# Engineering a nanobody against a Stenotrophomonas DUF3757 protein

The target was a DUF3757 domain-containing protein from Stenotrophomonas.

Target sequence: MKYVHGLLLLCLSTGVAGTAAAQEEHCPSPGSIRALPHGLYLVDDPGSPRWLGIAQGGVGGAVTGFASGIVRPHADDETIGFLHGCSYHLQRGEILLKHEDGNDLVALKNLPAWERKKGLFGIVYHECTGPAQVCRFSR

Starting nanobody, numbered sequentially rather than by an antibody scheme: QVQLVESGGGLVQAEGSLRLSCLVSGDISNILNVGWYRQAPGKQREFVARIHLNGLINYADSVRGRFTISKDNSKKTLYLQMGSLQPEDTAVYYCRLSLFESYWGQGTQVTVSS

Modelled complex:
Amino acid sequence: MKYVHGLLLLCLSTGVAGTAAAQEEHCPSPGSIRALPHGLYLVDDPGSPRWLGIAQGGVGGAVTGFASGIVRPHADDETIGFLHGCSYHLQRGEILLKHEDGNDLVALKNLPAWERKKGLFGIVYHECTGPAQVCRFSR
Amino acid sequence: QVQLVESGGGLVQAEGSLRLSCLVSGDISNILNVGWYRQAPGKQREFVARIHLNGLINYADSVRGRFTISKDNSKKTLYLQMGSLQPEDTAVYYCRLSLFESYWGQGTQVTVSS
């Protein structure tokens, strides 16, 4: 019977799950975002980091989908960078959600999901446009 | 240190066009976005348009379809092409650059006459 292997994996996963869950994160799913009064957008799920965005000047409405995760590279290592945020489409415009720790330094995970791009004023960044759950990074 | 210098304001007739410029200088490696705000006499400052690091653009509903935000990466210059101008567009227009904190230009006056 292979349930002993399953039980061991489950127990090891449970015993180590807290450590692994605390180390690796991903962009919040669009469904986890609550639109609050005054243009606030909040992710506040139990056991997960908080994310916050503020819509101004006619930007707003319901969250309609994930747009991208954005990390700005550290000069010495293209797989390490500053977490810029995760962006989402709204009925009117787009919103950038910032992690509660701000522009903290992270390592990119699931590297094939990230693409190096050149953006505003020639600043280089990494972008993940796949579903939010594949745009992964760790502290 | 970051500096923002707006130019291109002036007096224009209704239905006219005007192009604003904002020259950005200093260390902007941590930029989040750059955009335009405006403040009419007796009103609160309001958002007009913004470009994010990743190229996403937002417009206020009142200007969508009439104004176009753009940039020149090599010149580190932000533009606002304003078309179909109406007297209600009369305001001081400010360039705003967001890093960890906001930086504002001095503003440039736009006056639309009937």
């Amino acid at each position: 019977m292979k349930y002993v292997h399953g039980l061991l994996l489950l127990c090891l996963s449970t015993g180590v799950a807290g450590t692994a869950a605390a180390q690796e994160e991903h962009c919040p799913s669009p469904g986890s975002i609550r639109a609050l009064p005054h243009g606030l957008y909040l992710v506040d799920d139990p056991g997960s980091p908080r994310w916050l965005g503020i819509a101004q000047g006619g930007v707003g409405g319901a969250v309609t989908g994930f747009a991208s995760g954005i990390v700005r590279p550290h000069a010495d290592d293209e797989t390490i960078g500053f977490l810029h945020g995760c962006s989402y489409h709204l009925q009117r415009g787009e919103i950038l959600l910032k992690h509660e720790d701000g522009n903290d330094l992270v390592a990119l995970k699931n590297l094939p999901a990230w693409e190096r791009k050149k953006g505003l004023f020639g600043i280089v960044y990494h972008e993940c446009t796949g579903p939010a759950q594949v745009c992964r990074f760790s502290r | 240190q970051v500096q923002l210098v707006e130019s291109g304001g002036g007096l224009v007739q209704a239905e006219g066009s005007l192009r604003l410029s904002c020259l950005v200088s200093g260390d902007i490696s941590n930029i989040l976005n750059v955009g335009w705000y405006r403040q009419a006499p007796g009103k609160q400052r309001e958002f007009v348009a913004r470009i994010h690091l990743n190229g996403l653009i937002n417009y206020a509903d009142s200007v969508r379809g009439r104004f176009t935000i753009s940039k020149d990466n090599s010149k580190k210059t932000l533009y606002l092409q304003m078309g179909s101008l109406q007297p209600e567009d009369t305001a001081v227009y400010y360039c705003r650059l967001s890093l960890f904190e906001s930086y504002w230009g001095q503003g440039t006056q736009v006056t639309v006459s009937s």

Every structure here was computed, and every effect rests on a score given to the predicted interface, not on a measurement.

## The hydrophobic surface from L120 to Y125

The first mutant swapped I to V at position 31, in CDR1, where the isoleucine lay against the target's L120, F121 and I123. The prediction was essentially unchanged, and the starting design remained the parent, the best design so far. Valine kept L120 and I123 but no longer reached F121, so that contact appeared dispensable.

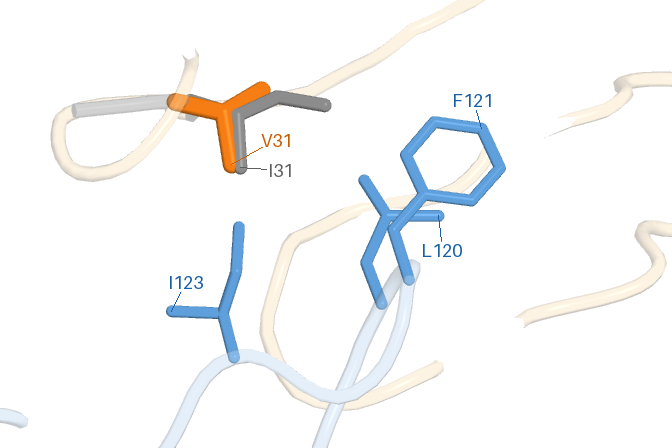
I to V at position 31 beside target L120, F121 and I123, with the old side chain gray, the new one orange and target residues blue. Here and below, any dashes link polar atoms that lie close in one sampled model; some don't hold up in repeat predictions, and the text doesn't count them.

The nanobody's V34, also in CDR1, rested on target L120 and F121. Swapping V to A at position 34 left the score about level, and the parent stayed. Alanine only grazed the two residues, which suggested that close packing here contributed little.

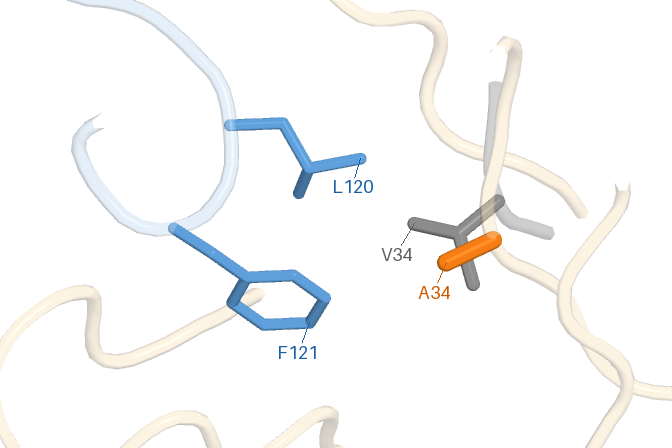
V to A at position 34, with target L120 and F121.

In CDR2, L to Q at position 53 replaced a leucine that touched target H84, I123 and Y125 and shared a backbone hydrogen bond with L120. This mutant came out behind in the prediction. Glutamine retained only Y125, and a new contact between the nanobody's I51 and target L120 did not compensate. A polar amide probably suited this largely nonpolar site poorly.

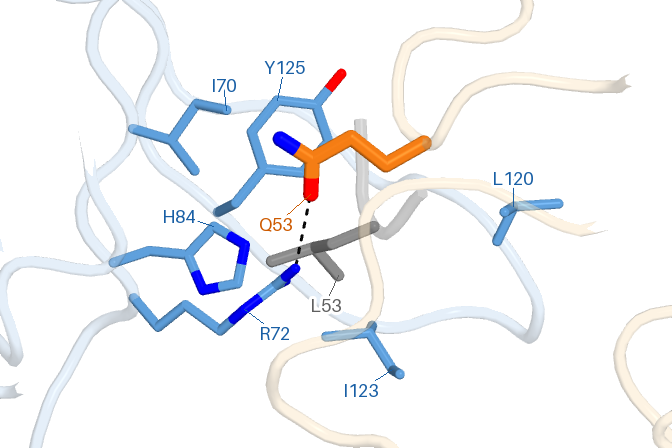
L to Q at position 53, among target H84, L120, I123 and Y125.

Swapping I to L at position 31 reshaped the side chain that met target L120, F121 and I123. The predicted effect was neutral, and isoleucine was retained. Leucine reached all three residues; taken with the valine result, this implied a tolerance for different aliphatic shapes.

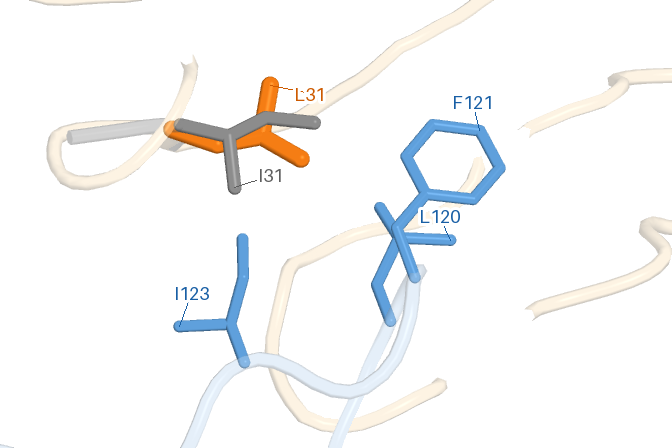
I to L at position 31, with target L120, F121 and I123.

## Contacts around R72, Y125 and E94

N30 of CDR1 leaned on the target's R72 and hydrogen-bonded to it. With N to D at position 30, the mutant scored much like the parent and was not kept. Aspartate formed a salt bridge with R72, but on an exposed surface the cost of removing water from two charges may cancel their attraction.

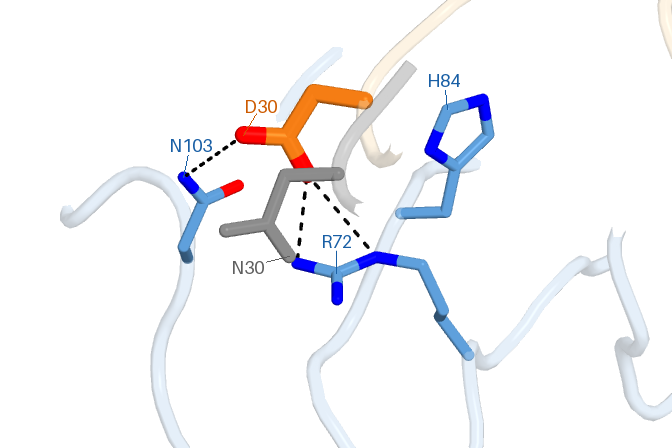
N to D at position 30, near target R72, H84 and N103.

The next swap, N to T at position 54, altered a CDR2 residue lying against target Y125. It was predicted to strengthen binding, and the mutant became the parent. Threonine touched the same tyrosine, so the contacts did not explain the gain. Its methyl group may have suited the ring better than an amide did.

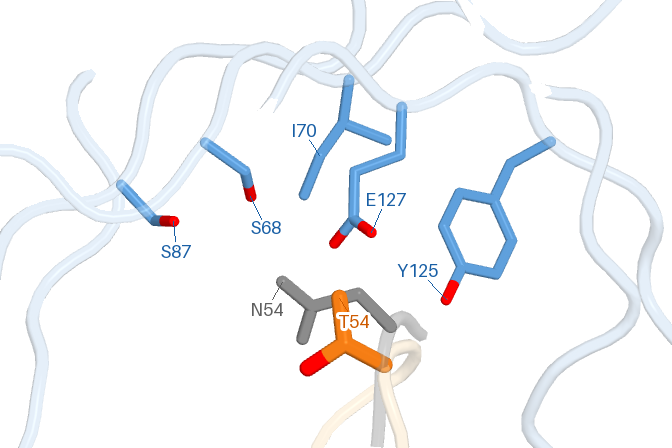
N to T at position 54, near target I70, Y125 and E127.

Farther along CDR2, L to Y at position 56 replaced a leucine in contact with target E94. The mutant was superior by the score and was carried forward. Tyrosine covered G93 as well as E94, plausibly because a flat ring can settle against the backbone that a glycine leaves exposed.

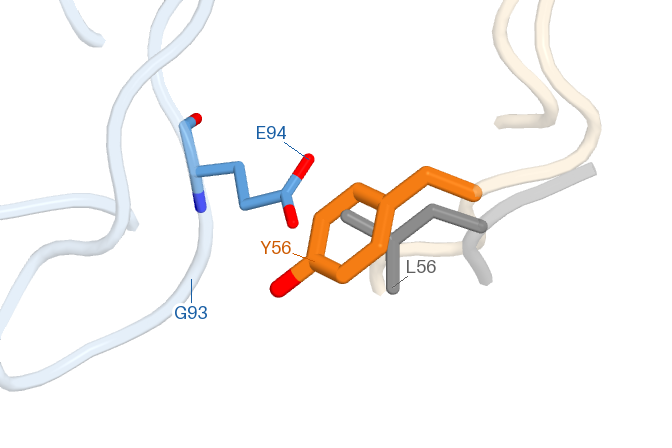
L to Y at position 56, with target G93 and E94.

A double mutant combined S to Y at position 29 with Y to K at position 56. In the parent, the backbone of CDR1's S29 hydrogen-bonded to target R72, while Y56 lay across target G93 and E94. The predicted effect was negative, and both swaps were dropped. Y29 kept the R72 bond and added one to the backbone of target P73; K56 formed a salt bridge with E94 but lost G93. Losing the ring at 56 may have outweighed these polar gains, although neither swap was tested alone.

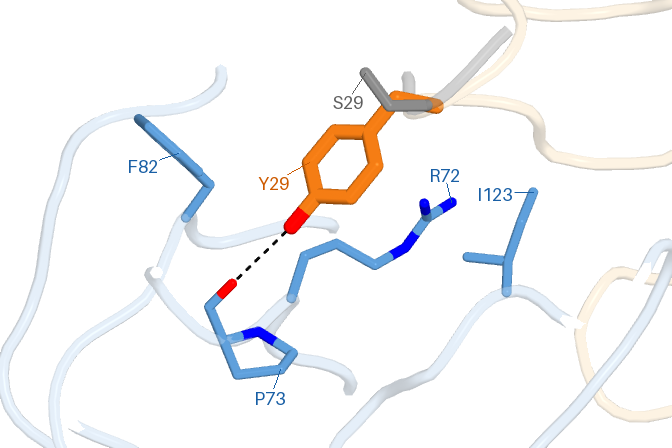
S to Y at position 29, near target R72, P73 and F82.

Another mutant paired L to T at position 53 with Y to K at position 56. It thus changed both the leucine that engaged target H84, L120, I123 and Y125 and the tyrosine over G93 and E94. It came out far behind in the prediction and was discarded. The nanobody could not be placed on the target with confidence, so no new contacts could be assigned. Disturbing two CDR2 contact points at once may have left the loop too little support, but their separate shares were unknown.

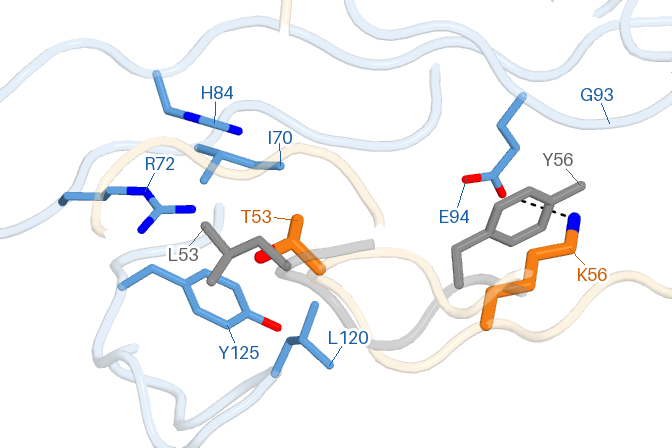
L to T at position 53 and Y to K at position 56, with target H84, G93, E94, L120 and Y125.

## The edges at Q56 and G119

R50, at the start of CDR2, donated a hydrogen bond to the backbone of target Q56. Swapping R to Y at position 50 was predicted to weaken binding, so arginine stayed. Tyrosine found no lasting contact with the target, and the likely cost was an interaction removed with nothing in its place.

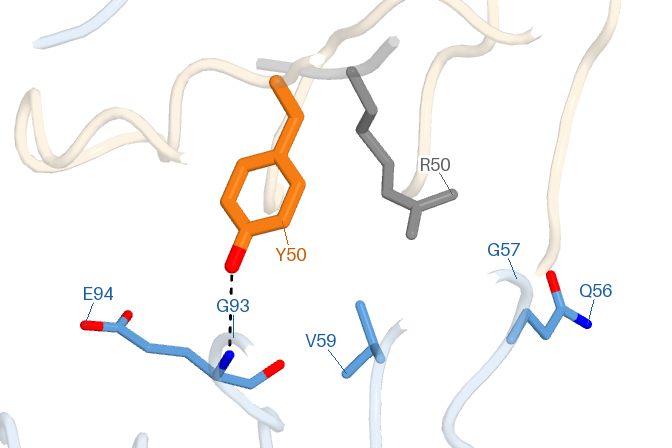
R to Y at position 50, near target Q56, G57 and V59.

G to E at position 55, in CDR2, came together with E to R at position 101, in CDR3. Neither original residue touched the target consistently. The pair came out ahead in the prediction, and both entered the parent. E55 now met target G119, while R101 still had no stable partner on the target. Elsewhere, the nanobody's I51 gained contact with L120, and its R50 lost the bond to Q56. A closer fit around G119 and L120 may have helped, but an indirect effect of R101 could not be excluded.

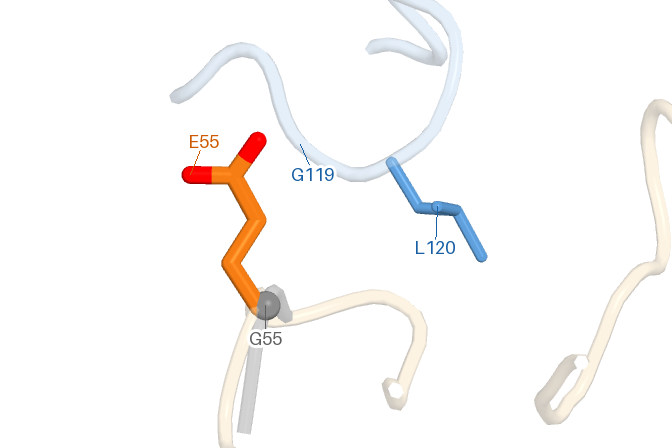
G to E at position 55, with target G119 and L120.

## CDR1 against R72, L120 and F121

The swap of S to D at position 29 changed a residue that held target R72 through a backbone hydrogen bond. The score hardly moved, and serine was kept. Aspartate made the same bond without adding a salt bridge, as might be expected for a contact that does not use the side chain.

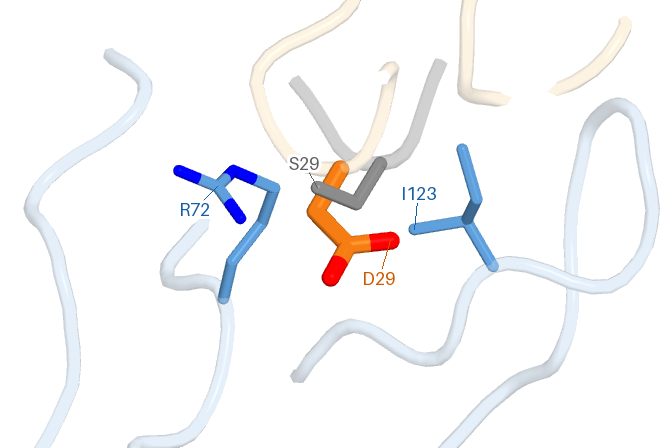
S to D at position 29, near target R72 and I123.

Next to it, N to G at position 30 removed the side chain that lay against target R72 and hydrogen-bonded to it. The mutant ran about even with the parent and was set aside. Glycine made only glancing contact with R72. Since asparagine, aspartate and glycine all fared alike, this side chain probably added little.

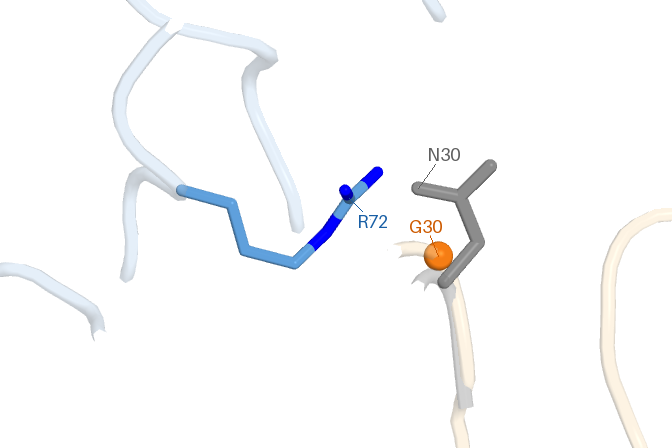
N to G at position 30, with target R72.

V to I at position 34 enlarged the residue resting on target L120 and F121. No clear change in binding was predicted, and valine remained. Isoleucine kept both contacts, while the nanobody's I51 lost touch with L120. The site seemed indifferent to size across alanine, valine and isoleucine.

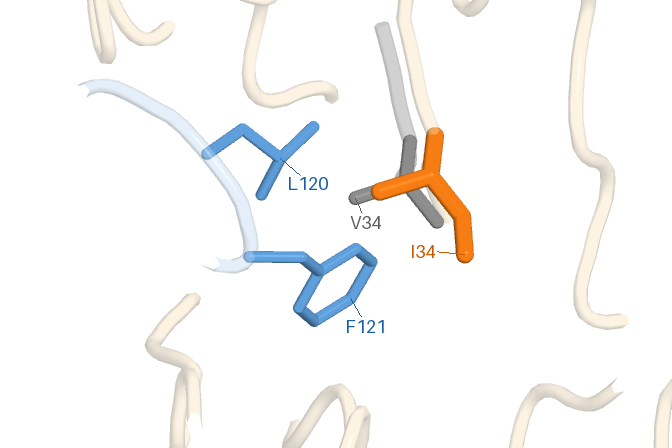
V to I at position 34, with target L120 and F121.

## The CDR2 segment from 50 to 53

By this stage the nanobody's L53 touched target R72 as well as H84, I123 and Y125, and still made its backbone bond with L120. The mutant with L to M at position 53 was inferior by the score and was not kept. Methionine preserved all of these except I123. The nanobody's I28 also lost I123, and its I51 lost L120. Hydrophobicity alone was apparently insufficient: methionine and glutamine both lack leucine's branch at the gamma carbon, and both missed I123.

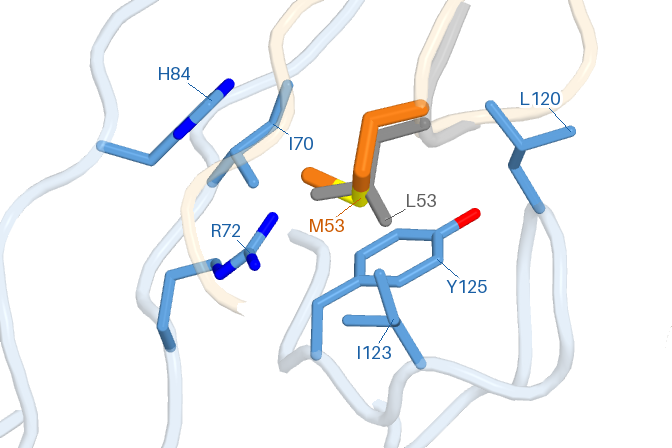
L to M at position 53, among target R72, H84, L120, I123 and Y125.

H to T at position 52 replaced a histidine that only brushed target L120. The predicted effect was positive, making this mutant the new parent. Threonine's contact with L120 was just as faint, and the nanobody's I28 and I51 lost I123 and L120, respectively. The contacts did not account for the gain, though a small, beta-branched residue may have supported the loop's shape. The same two losses had accompanied M53, so they were probably not what set that mutant back.

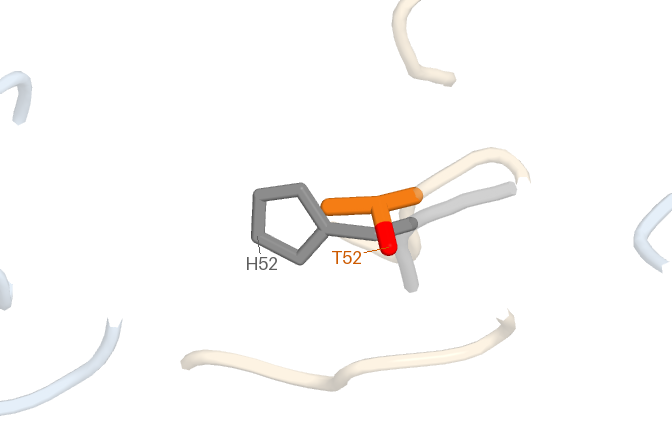
H to T at position 52, with no target residue near enough to be drawn.

R to L at position 50 was combined with R to H at position 96, in CDR3. In this parent, R50 hydrogen-bonded to the backbone of target G57, and R96 skimmed target Q56. The prediction showed little difference, and neither swap was adopted. L50 settled against Q56 and G57, whereas H96 made no persistent contact. The nanobody's N33 and N58 gained hydrogen bonds to Q56 and its T52 touched that residue, while its N73 lost target G122. The new contacts may have made up for the missing arginine bond, which tyrosine at 50 had left unreplaced.

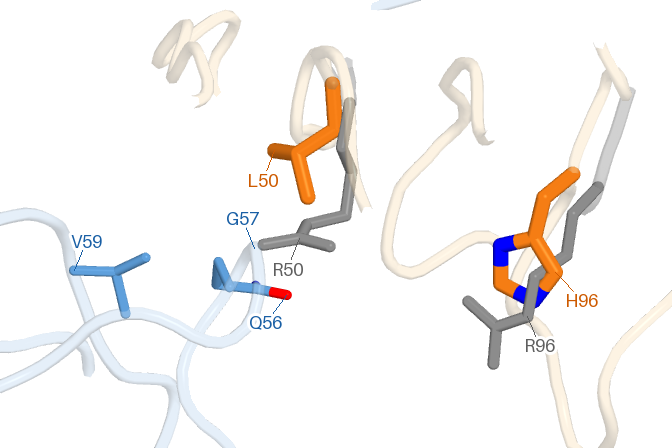
R to L at position 50 and R to H at position 96, near target Q56, G57 and V59.

## The interface as a whole

The best design was the parent established by the swap at position 52. It carried H to T at position 52, N to T at position 54, G to E at position 55, L to Y at position 56 and E to R at position 101. It came out far ahead of the starting nanobody in the prediction, and its interface was modelled with confidence.

Final sequence: QVQLVESGGGLVQAEGSLRLSCLVSGDISNILNVGWYRQAPGKQREFVARITLTEYINYADSVRGRFTISKDNSKKTLYLQMGSLQPEDTAVYYCRLSLFRSYWGQGTQVTVSS

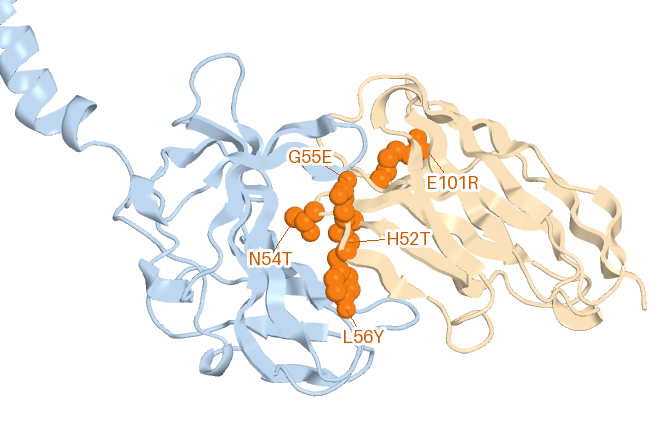
The final complex, with the target pale blue, the nanobody pale orange and the side chains that differ from the start as orange spheres.

The predictions favored a binder built around CDR2. Leucine was preferred at 53, where it fitted among target R72, H84, I123 and Y125 and bonded through its backbone to L120. Threonine was favored on either side, with T54 against target I70 and Y125, as was tyrosine at 56 over G93 and E94. E55, beside target G119, was supported only as a pair with R101. Position 50 seemed to need some hold on target Q56 or G57, which arginine supplied.

The target's L120, F121 and I123 were covered by the nanobody's nonpolar V24, I28, I31 and V34, with framework N73 and K76 also meeting F121. Positions 31 and 34 accepted other aliphatic residues without gain, and acidic residues at 29 or 30 brought no advantage against R72. The predictions argued against glutamine or methionine at 53, tyrosine at 50, and lysine at 56 combined with either tyrosine at 29 or, above all, threonine at 53. On the whole, they appeared to reward the fit of CDR2 more than added salt bridges.